# Mutating an antibody Fv against a Nonomuraea ComEA family protein

The binder covered two neighbouring patches of a ComEA family DNA-binding protein from Nonomuraea, each made of a glycine-containing loop and adjoining helical surface. The heavy chain lay mainly over one patch and the light chain over the other.

Target sequence: MVAAAPAVLDLNTATPEQLEELPGVGEVLAARIAEFRTTHGGFRSVEQLREVSGIGDRKYAELKDKVRV

Starting Fv: VH: EVQLQQSGAELVKPGASVKLSCKASGYTFTDYAMYWVKQRPGQGPEWIGEIKPRIDYAKFNEKFKSKATLTVDKSSSTAYIQLSSLTSEDSAVYYCSSRDDDSDENSPLEYWGQGTTLTVSS VL: DVVMTQTPKFLLVSAGDRVTITCKASQSVSRGIAWYQQKPGQSPKLLIYYVSNRHTGVPDRFTGSGYGTDFTFTISAVQAEDLAVYFCQQNVRIPLTFGGGTKLEIK

Predicted complex (target, then binder):
């Protein structure tokens, strides 16, 4: 049995399916997060979510406490 | 009544640089990302890059990374593209377009400027 | 880069005909597809986003479908005012890429 998903998701290891469970994150945005991870060699800070196309101030505020690096 | 008003047509010589502008009105400038698109006659548009005014962060199509510089002036709600080392291949219509900075699958390039024609001729 | 292969390049049809335009992406873009109309001398106008959602004010004769790599745009009964070039565009992977366009002319 897989343990319940952690309250805080690791941006650098999360699967696309796990990313899609975040508020306001669908298939396209999850793919953009994964692509950012690949092209930048991972996230160095949670604030870098704001550099992902489609993540502005409102989405960042919803996400910042639900993720870690 | 969102408007993206672009600067007028430019005729320039090869080797020069040019700076094109796109003034936004009708929305909060820092809430939207600004996109720049190049279109040559008879061809599909090409995405040049995106700049997020709130964090002053630009990303580029690698093809244009050495050609284009994107900047914003928040006080005038104006975005700029500077094109350097111009050649005839840079002759095109350049569009600005904006999209909500908080967007996902459902947030298209919604607003478009009227385009600026750049002609590079010797 | 995701290559968007759009077919056909040109259509000459009669008013009332059904038009179908396809785009194939070289890599999956999920549902991140938009379709634009560009009338002569004008900037692109958004018609369809997220594969099948019509933008505000777009007539219901314009529809879209598809997923992943294969996408279709349809005009169910073409009108004279539909004379334009049509483009697909993926907005998932960097760089954002457009199809080469389909020029639609009406007899």
């Amino acid at each position: 049995m897989v343990a319940a998903a952690p309250a805080v998701l690791d941006l650098n290891t999360a699967t696309p399916e796990q990313l899609e469970e975040l508020p306001g994150v669908g298939e396209v945005l999850a793919a953009r997060i994964a692509e950012f991870r690949t092209t930048h060699g991972g996230f160095r800070s949670v604030e870098q979510l704001r550099e992902v196309s489609g993540i502005g101030d409102r989405k960042y505020a919803e996400l910042k406490d639900k993720v870690r690096v | 009544e969102v408007q993206l008003q672009q600067s007028g047509a430019e005729l320039v010589k090869p080797g020069a640089s040019v700076k094109l502008s796109c003034k936004a009105s009708g929305y909060t400038f820092t809430d939207y990302a600004m996109y720049w698109v190049k279109q040559r006659p008879g061809q599909g548009p090409e995405w040049i890059g995106e700049i997020k005014p709130r964090i002053d962060y630009a990303k580029f199509n690698e093809k244009f990374k050495s050609k284009a510089t994107l900047t914003v002036d928040k006080s005038s709600s104006t975005a700029y593209i500077q094109l350097s080392s111009l050649t005839s291949e840079d002759s095109a219509v350049y569009y600005c377009s904006s999209r909500d900075d908080d967007s996902d699958e459902n947030s298209p390039l919604e607003y478009w400027g009227q385009g600026t024609t750049l002609t590079v001729s010797s | 880069d995701v290559v968007m292969t759009q077919t056909p390049k040109f259509l000459l049809v009669s008013a009332g005909d059904r038009v179908t335009i396809t785009c194939k992406a070289s890599q999956s873009v999920s549902r991140g597809i938009a379709w634009y109309q560009q009338k002569p001398g004008q900037s692109p106008k958004l018609l369809i986003y997220y594969v099948s959602n019509r933008h505000t004010g777009v007539p219901d004769r314009f529809t879209g479908s598809g997923y992943g790599t294969d996408f279709t745009f349809t005009i169910s009964a073409v009108q004279a005012e539909d004379l334009a070039v049509y483009f697909c565009q993926q907005n998932v992977r960097i760089p954002l890429t457009f199809g080469g366009g389909t020029k639609l002319e009406i007899k």

All structures and binding effects described here were computed predictions, not measurements. Residues are numbered sequentially along each chain, and the incumbent is the best design so far.

## Light-chain S30R/R31Y

In CDR-L1, S30 hydrogen-bonded to target E27, and R31 formed a salt bridge with it. Following S30R/R31Y, the complex was predicted to be far less stable than the starting one. No reliable binding mode emerged. Moving the positive charge along the loop may have spoiled the fit around target E27.

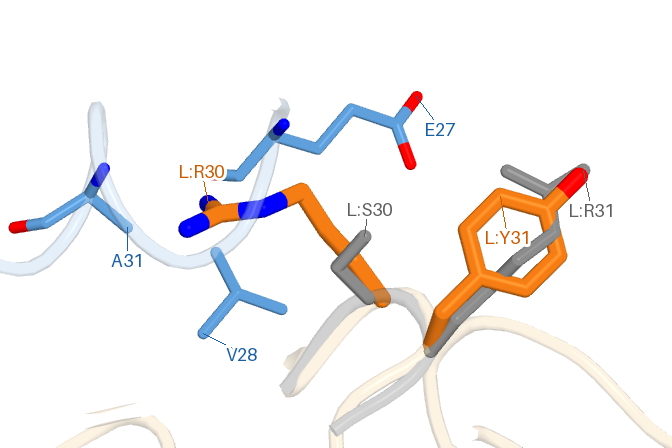
Light-chain S30R/R31Y is laid onto the earlier pose, with old side chains gray, new ones orange and target E27, V28 and A31 blue. In every panel, a dashed line is a polar contact in that particular model; only those that persist from model to model count as bonds in the text.

## Heavy-chain Y35V/Y57I/S103L, light-chain G32L

Heavy-chain Y57 rested against target E51, while heavy-chain Y35 and S103 and light-chain G32 grazed target S53, K59 and V28, respectively. This variant probably bound far worse, according to the prediction. It could not be placed with confidence, so contacts did not reveal which mutation mattered.

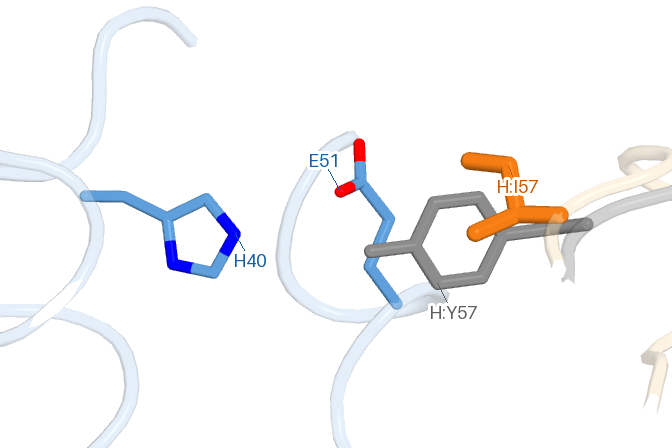
Heavy-chain Y57I is shown with target H40 and E51.

## Heavy-chain Y57R/D101W

Y57 lay against target E51, and D101 in CDR-H3 made backbone-to-backbone hydrogen bonds with target I55 and G56. Y57R/D101W yielded a much looser predicted binder, with no dependable pose. An indole may have been too bulky where the two backbones met, though neither mutation was tested alone.

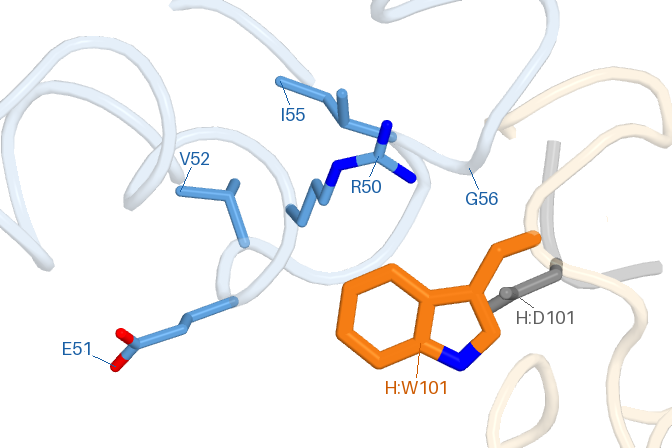
Heavy-chain D101W is shown with target E51, I55 and G56.

## Heavy-chain D101Y/S103M

D101 sat against target G56, and S103 brushed target K59. The binder with D101Y/S103M was a far weaker predicted hit than the incumbent. Its placement was again uncertain, consistent with large side chains crowding the target loop.

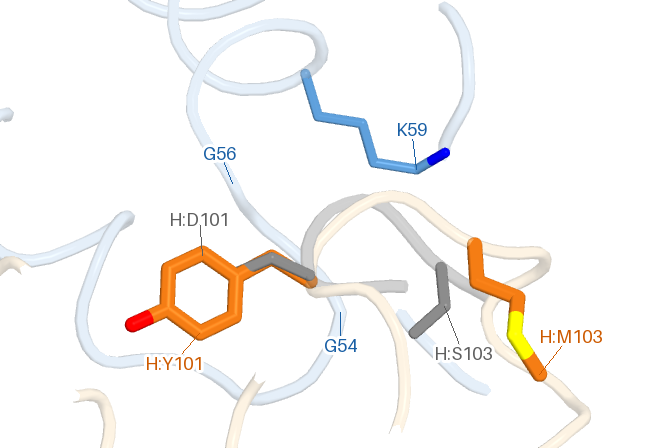
Heavy-chain D101Y/S103M is shown with target G54, G56 and K59.

## Heavy-chain E105L, light-chain R93P

Heavy-chain E105 contacted target G26 and V28, and light-chain R93 just reached target E35. After these mutations, the modelled binder likely bound as before, and the incumbent stayed. The leucine made no lasting contact, the proline settled against target E35, and the heavy-chain D102 backbone gained a hydrogen bond to target K59. Gains and losses may have cancelled.

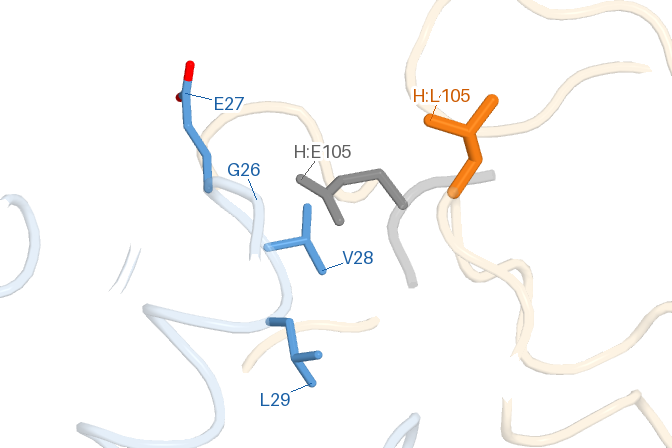
Heavy-chain E105L is shown with target G26 through L29.

## Heavy-chain D102W, light-chain I94Y

Heavy-chain D102 hydrogen-bonded to the target backbone from G56 through K59, and light-chain I94 skimmed target E35. Checked in silico, the pair looked like a large downgrade.

The tryptophan leaned on target D57 and R58 without those bonds. The tyrosine bonded to target E35 and S53, but heavy-chain K59 lost its bond to that serine. Aspartate suits the exposed amides at the start of a helix, and a bulky ring there may have disturbed the surrounding fit.

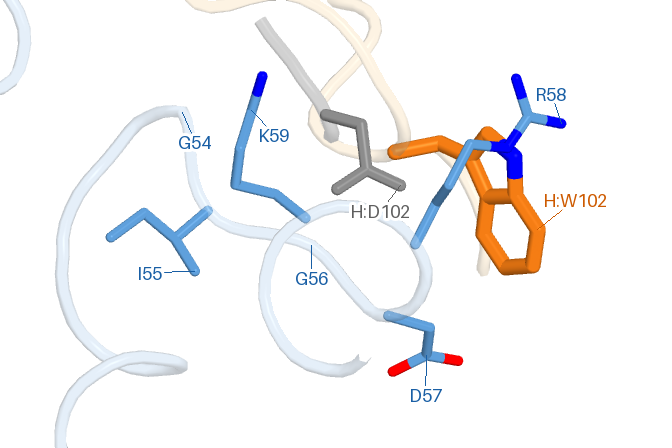
Heavy-chain D102W is shown with target G54 through K59.

## Heavy-chain D101T, light-chain N91S

Heavy-chain D101 lay on target G56, and the light-chain N91 backbone bonded to target R32. Following these mutations, the complex was computed to be less stable. Both positions kept their backbone bonds, and the serine added a bond to target R32. However, packing at target G56 disappeared, as did the heavy-chain I55 contact with target E51 and the light-chain Y67 bond to target E27. The Fv may have shifted as a whole.

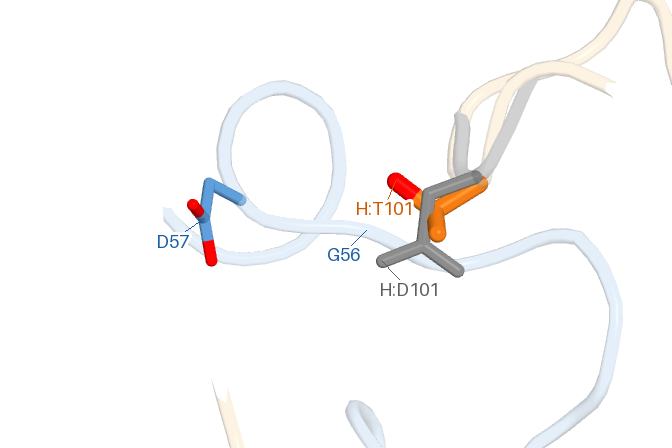
Heavy-chain D101T is shown with target G56 and D57.

## Light-chain Y50D/I94E

Y50 had no stable target contact, and I94 only grazed target E35. The Y50D/I94E variant probably bound better, by prediction, and became the incumbent.

The aspartate made no persistent contact, and the glutamate lightly touched target E35 and S53. Heavy-chain D101 gained a bond to the target G54 backbone, while light-chain R31 lost its salt bridge to target E27. These contacts did not clearly explain the gain, though longer-range attraction to target R32 may have helped.

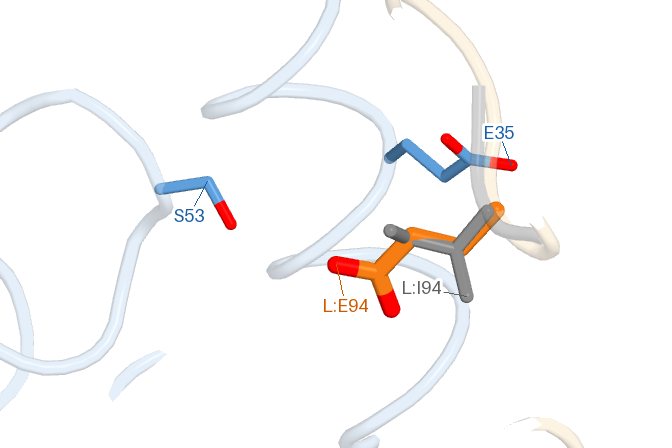
Light-chain I94E is shown with target E35 and S53.

## Heavy-chain Y35F/R99F/E105D, light-chain G32N

Heavy-chain Y35 brushed target S53, and heavy-chain R99 pressed on it, close to the like charge of target R32. Heavy-chain E105 now had no steady partner, and light-chain G32 skimmed target V28. Together the mutations yielded a far looser predicted binder.

The new heavy-chain residues made little or no contact. The asparagine met target V28, but light-chain V92 lost that contact and light-chain N91 lost a bond to target R32. Filling the glycine's space may have displaced CDR-L3, and the restored light-chain R31 salt bridge did not compensate.

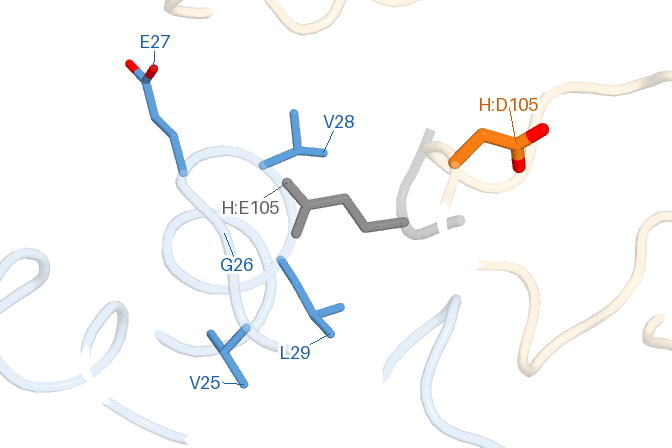
Heavy-chain E105D is shown with target V25 through L29.

## Heavy-chain K59Y, light-chain S30K

Heavy-chain K59 hydrogen-bonded to target S53 and the target E51 backbone, while light-chain S30 rested on target E27. The binder with both mutations was a weaker predicted hit than the incumbent. The tyrosine lay against target H40 instead, and the new lysine touched target E27 without a salt bridge. Losing the heavy-chain lysine's hydrogen bonds was a plausible cost.

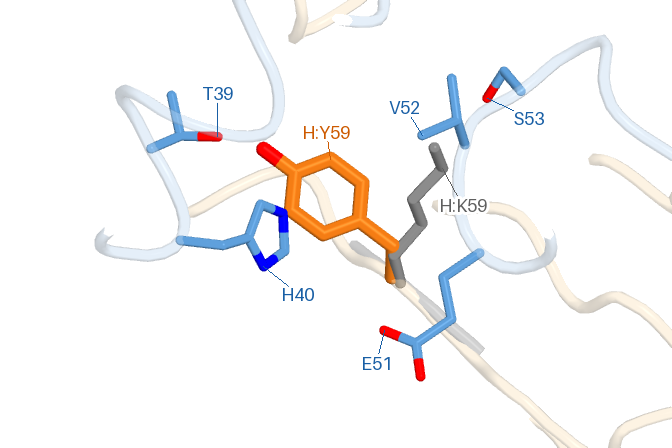
Heavy-chain K59Y is shown with target H40, E51 and S53.

## Heavy-chain R54G/R99A

R54 formed a salt bridge with target D57, and R99 contacted target S53 near target R32. After R54G/R99A, the modelled binder likely bound much more loosely. No trustworthy pose remained. Losing the salt bridge and the arginines' packing may have outweighed any relief from charge repulsion.

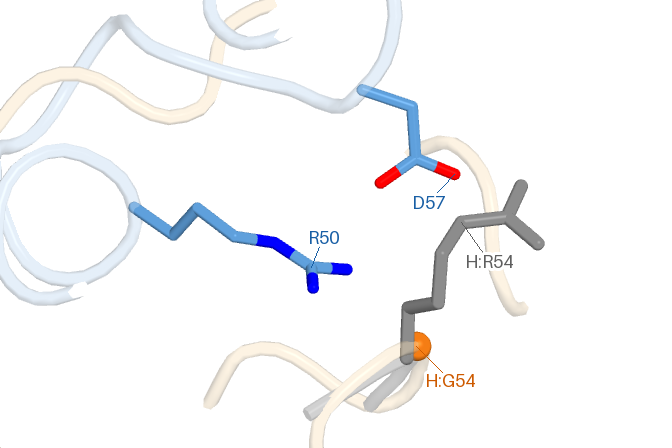
Heavy-chain R54G is laid onto the earlier pose, with target R50 and D57.

## Heavy-chain K59S/R99E/D101V/N106M

K59 bonded to target E51 and S53, R99 lay on target S53, D101 bonded to target G54 and G56, and N106 touched target V28. Checked in silico, this set looked like a major downgrade.

Of the new residues, only the valine held contact, at target I55 and G56. The glutamate found no salt bridge with target R32. Heavy-chain Y35 gained a bond to target S53, apparently too little to replace the lost polar contacts.

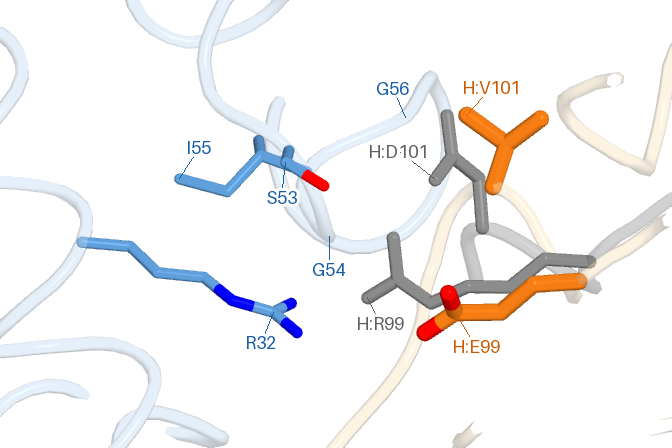
Heavy-chain R99E/D101V is shown with target R32 and S53 through G56.

## Heavy-chain D101E/D102S

D101 bonded to the target backbone at G54 and G56, and D102 did so from G56 through K59. Following D101E/D102S, the complex was predicted to be about equally stable, and the incumbent stayed.

The glutamate preserved its predecessor's bonds and lay against target G54, whereas the serine only brushed target R58. The heavy-chain D102 bonds thus seemed dispensable, at least beside this glutamate, suggesting that their loss alone did not explain the tryptophan variant.

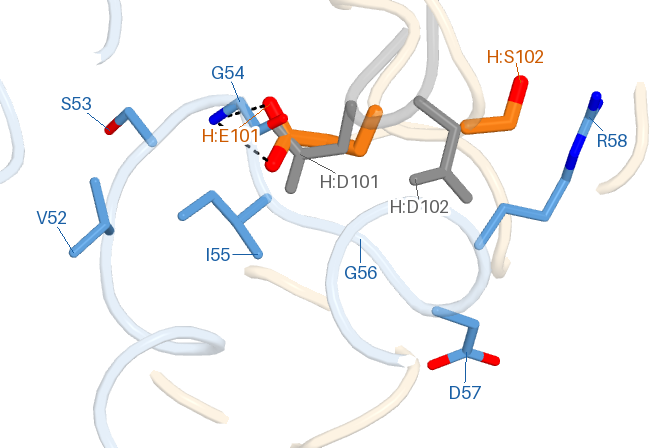
Heavy-chain D101E/D102S is shown with target G54, G56 and R58.

## Heavy-chain E50F/S103F

E50 hydrogen-bonded to target S53, and the S103 backbone bonded to target K59. The E50F/S103F variant probably bound worse, as modelled. Heavy-chain F103 gained contacts with target R32, S53 and G54, but F50 scarcely reached the target, and target S53 lost its bonds from heavy-chain positions 50 and 59. Aromatic packing may not have repaid the loss of that hydroxyl's polar partners.

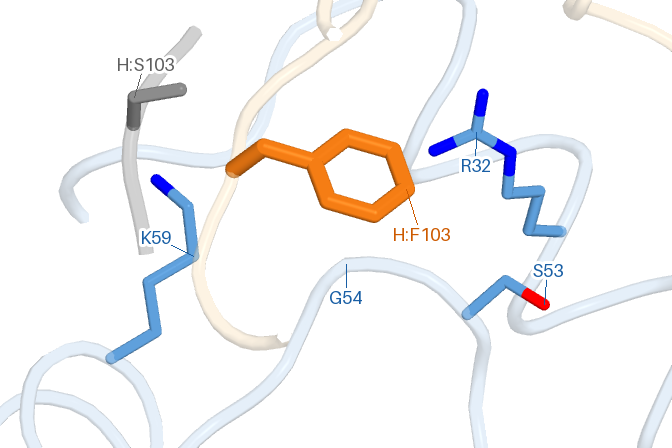
Heavy-chain S103F is shown with target R32, S53, G54 and K59.

## Heavy-chain P53T/S107L/P108A, light-chain V92L

None of these heavy-chain residues had a lasting target contact, while light-chain V92 touched target V28. Applied to the incumbent, the mutations yielded a tighter predicted binder and were carried forward.

Heavy-chain L107 settled against target V28 and R32. Light-chain L92 covered target V28 and A31, and its backbone bonded to target R32. The leucines plausibly buried more of this helix's nonpolar surface. Heavy-chain T53 and A108 made no steady contact, but replacing the prolines could have reshaped their loops.

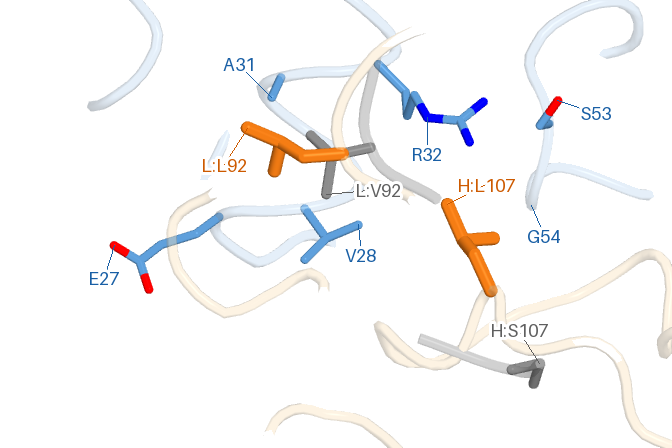
Light-chain V92L and heavy-chain S107L are shown with target V28, A31 and R32.

## Heavy-chain Y57K, light-chain D50Y

Heavy-chain Y57 now bonded to target H40 besides resting on target E51, and light-chain D50 had no consistent partner. The binder with these mutations was a stronger predicted hit and replaced the incumbent.

The lysine gave up the histidine bond and formed a salt bridge with target E51, while the restored tyrosine met target V28. Either could have helped. Arginine at heavy-chain 57 had offered the same charge, so its earlier poor showing may have reflected the accompanying D101W.

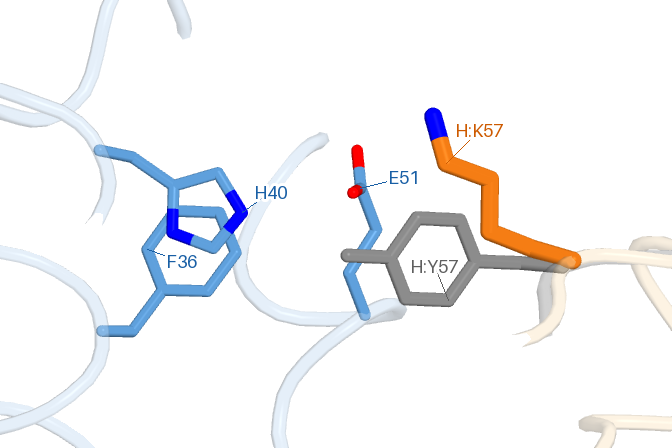
Heavy-chain Y57K is shown with target F36, H40 and E51.

## The resulting design and the target's preferences

This last variant was the best overall, predicted to bind far better than the start. It carried heavy-chain P53T/Y57K/S107L/P108A and light-chain V92L/I94E, with light-chain position 50 back at tyrosine.

Final Fv: VH: EVQLQQSGAELVKPGASVKLSCKASGYTFTDYAMYWVKQRPGQGPEWIGEIKTRIDKAKFNEKFKSKATLTVDKSSSTAYIQLSSLTSEDSAVYYCSSRDDDSDENLALEYWGQGTTLTVSS VL: DVVMTQTPKFLLVSAGDRVTITCKASQSVSRGIAWYQQKPGQSPKLLIYYVSNRHTGVPDRFTGSGYGTDFTFTISAVQAEDLAVYFCQQNLREPLTFGGGTKLEIK

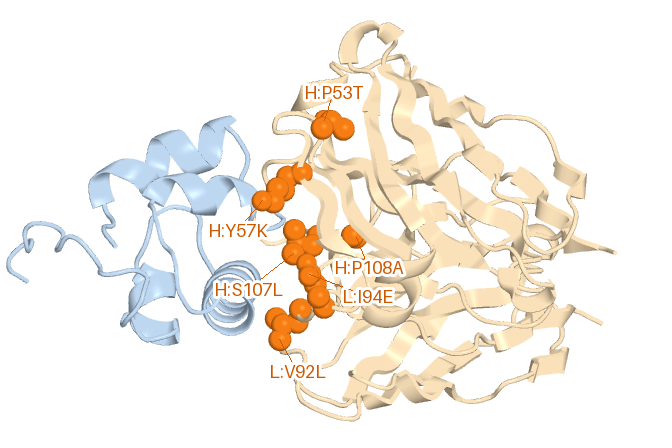
The final complex is shown with the target pale blue, the binder pale orange and side chains that differ from the start as orange spheres.

The predictions favored polar partners along target R50 through K59. In the confidently modelled final interface, heavy-chain E50 and K59 bonded to target S53, and heavy-chain K52 bonded to the target backbone. Heavy-chain R54 and K57 paired with target D57 and E51, respectively, while heavy-chain D100, D102 and D104 met the positive charges of target R58 and K59. Heavy-chain 101, whose backbone paired with the target loop, fared best as an acid.

Around target V28, A31 and R32, the predictions favored hydrophobic cover from heavy-chain L107 and light-chain L92 and Y50. Acids bordered this patch: light-chain E94 paired with target R32, and heavy-chain E105, though replaceable earlier, bonded to the target backbone from G26 through L29.

The predictions disfavored variants with bulky hydrophobic residues at heavy-chain 101 to 103, replacements of heavy-chain E50, R54, K59 or R99, basic residues at light-chain 30, or larger residues in place of light-chain G32. Because every variant combined mutations, these single-position preferences remained inferences.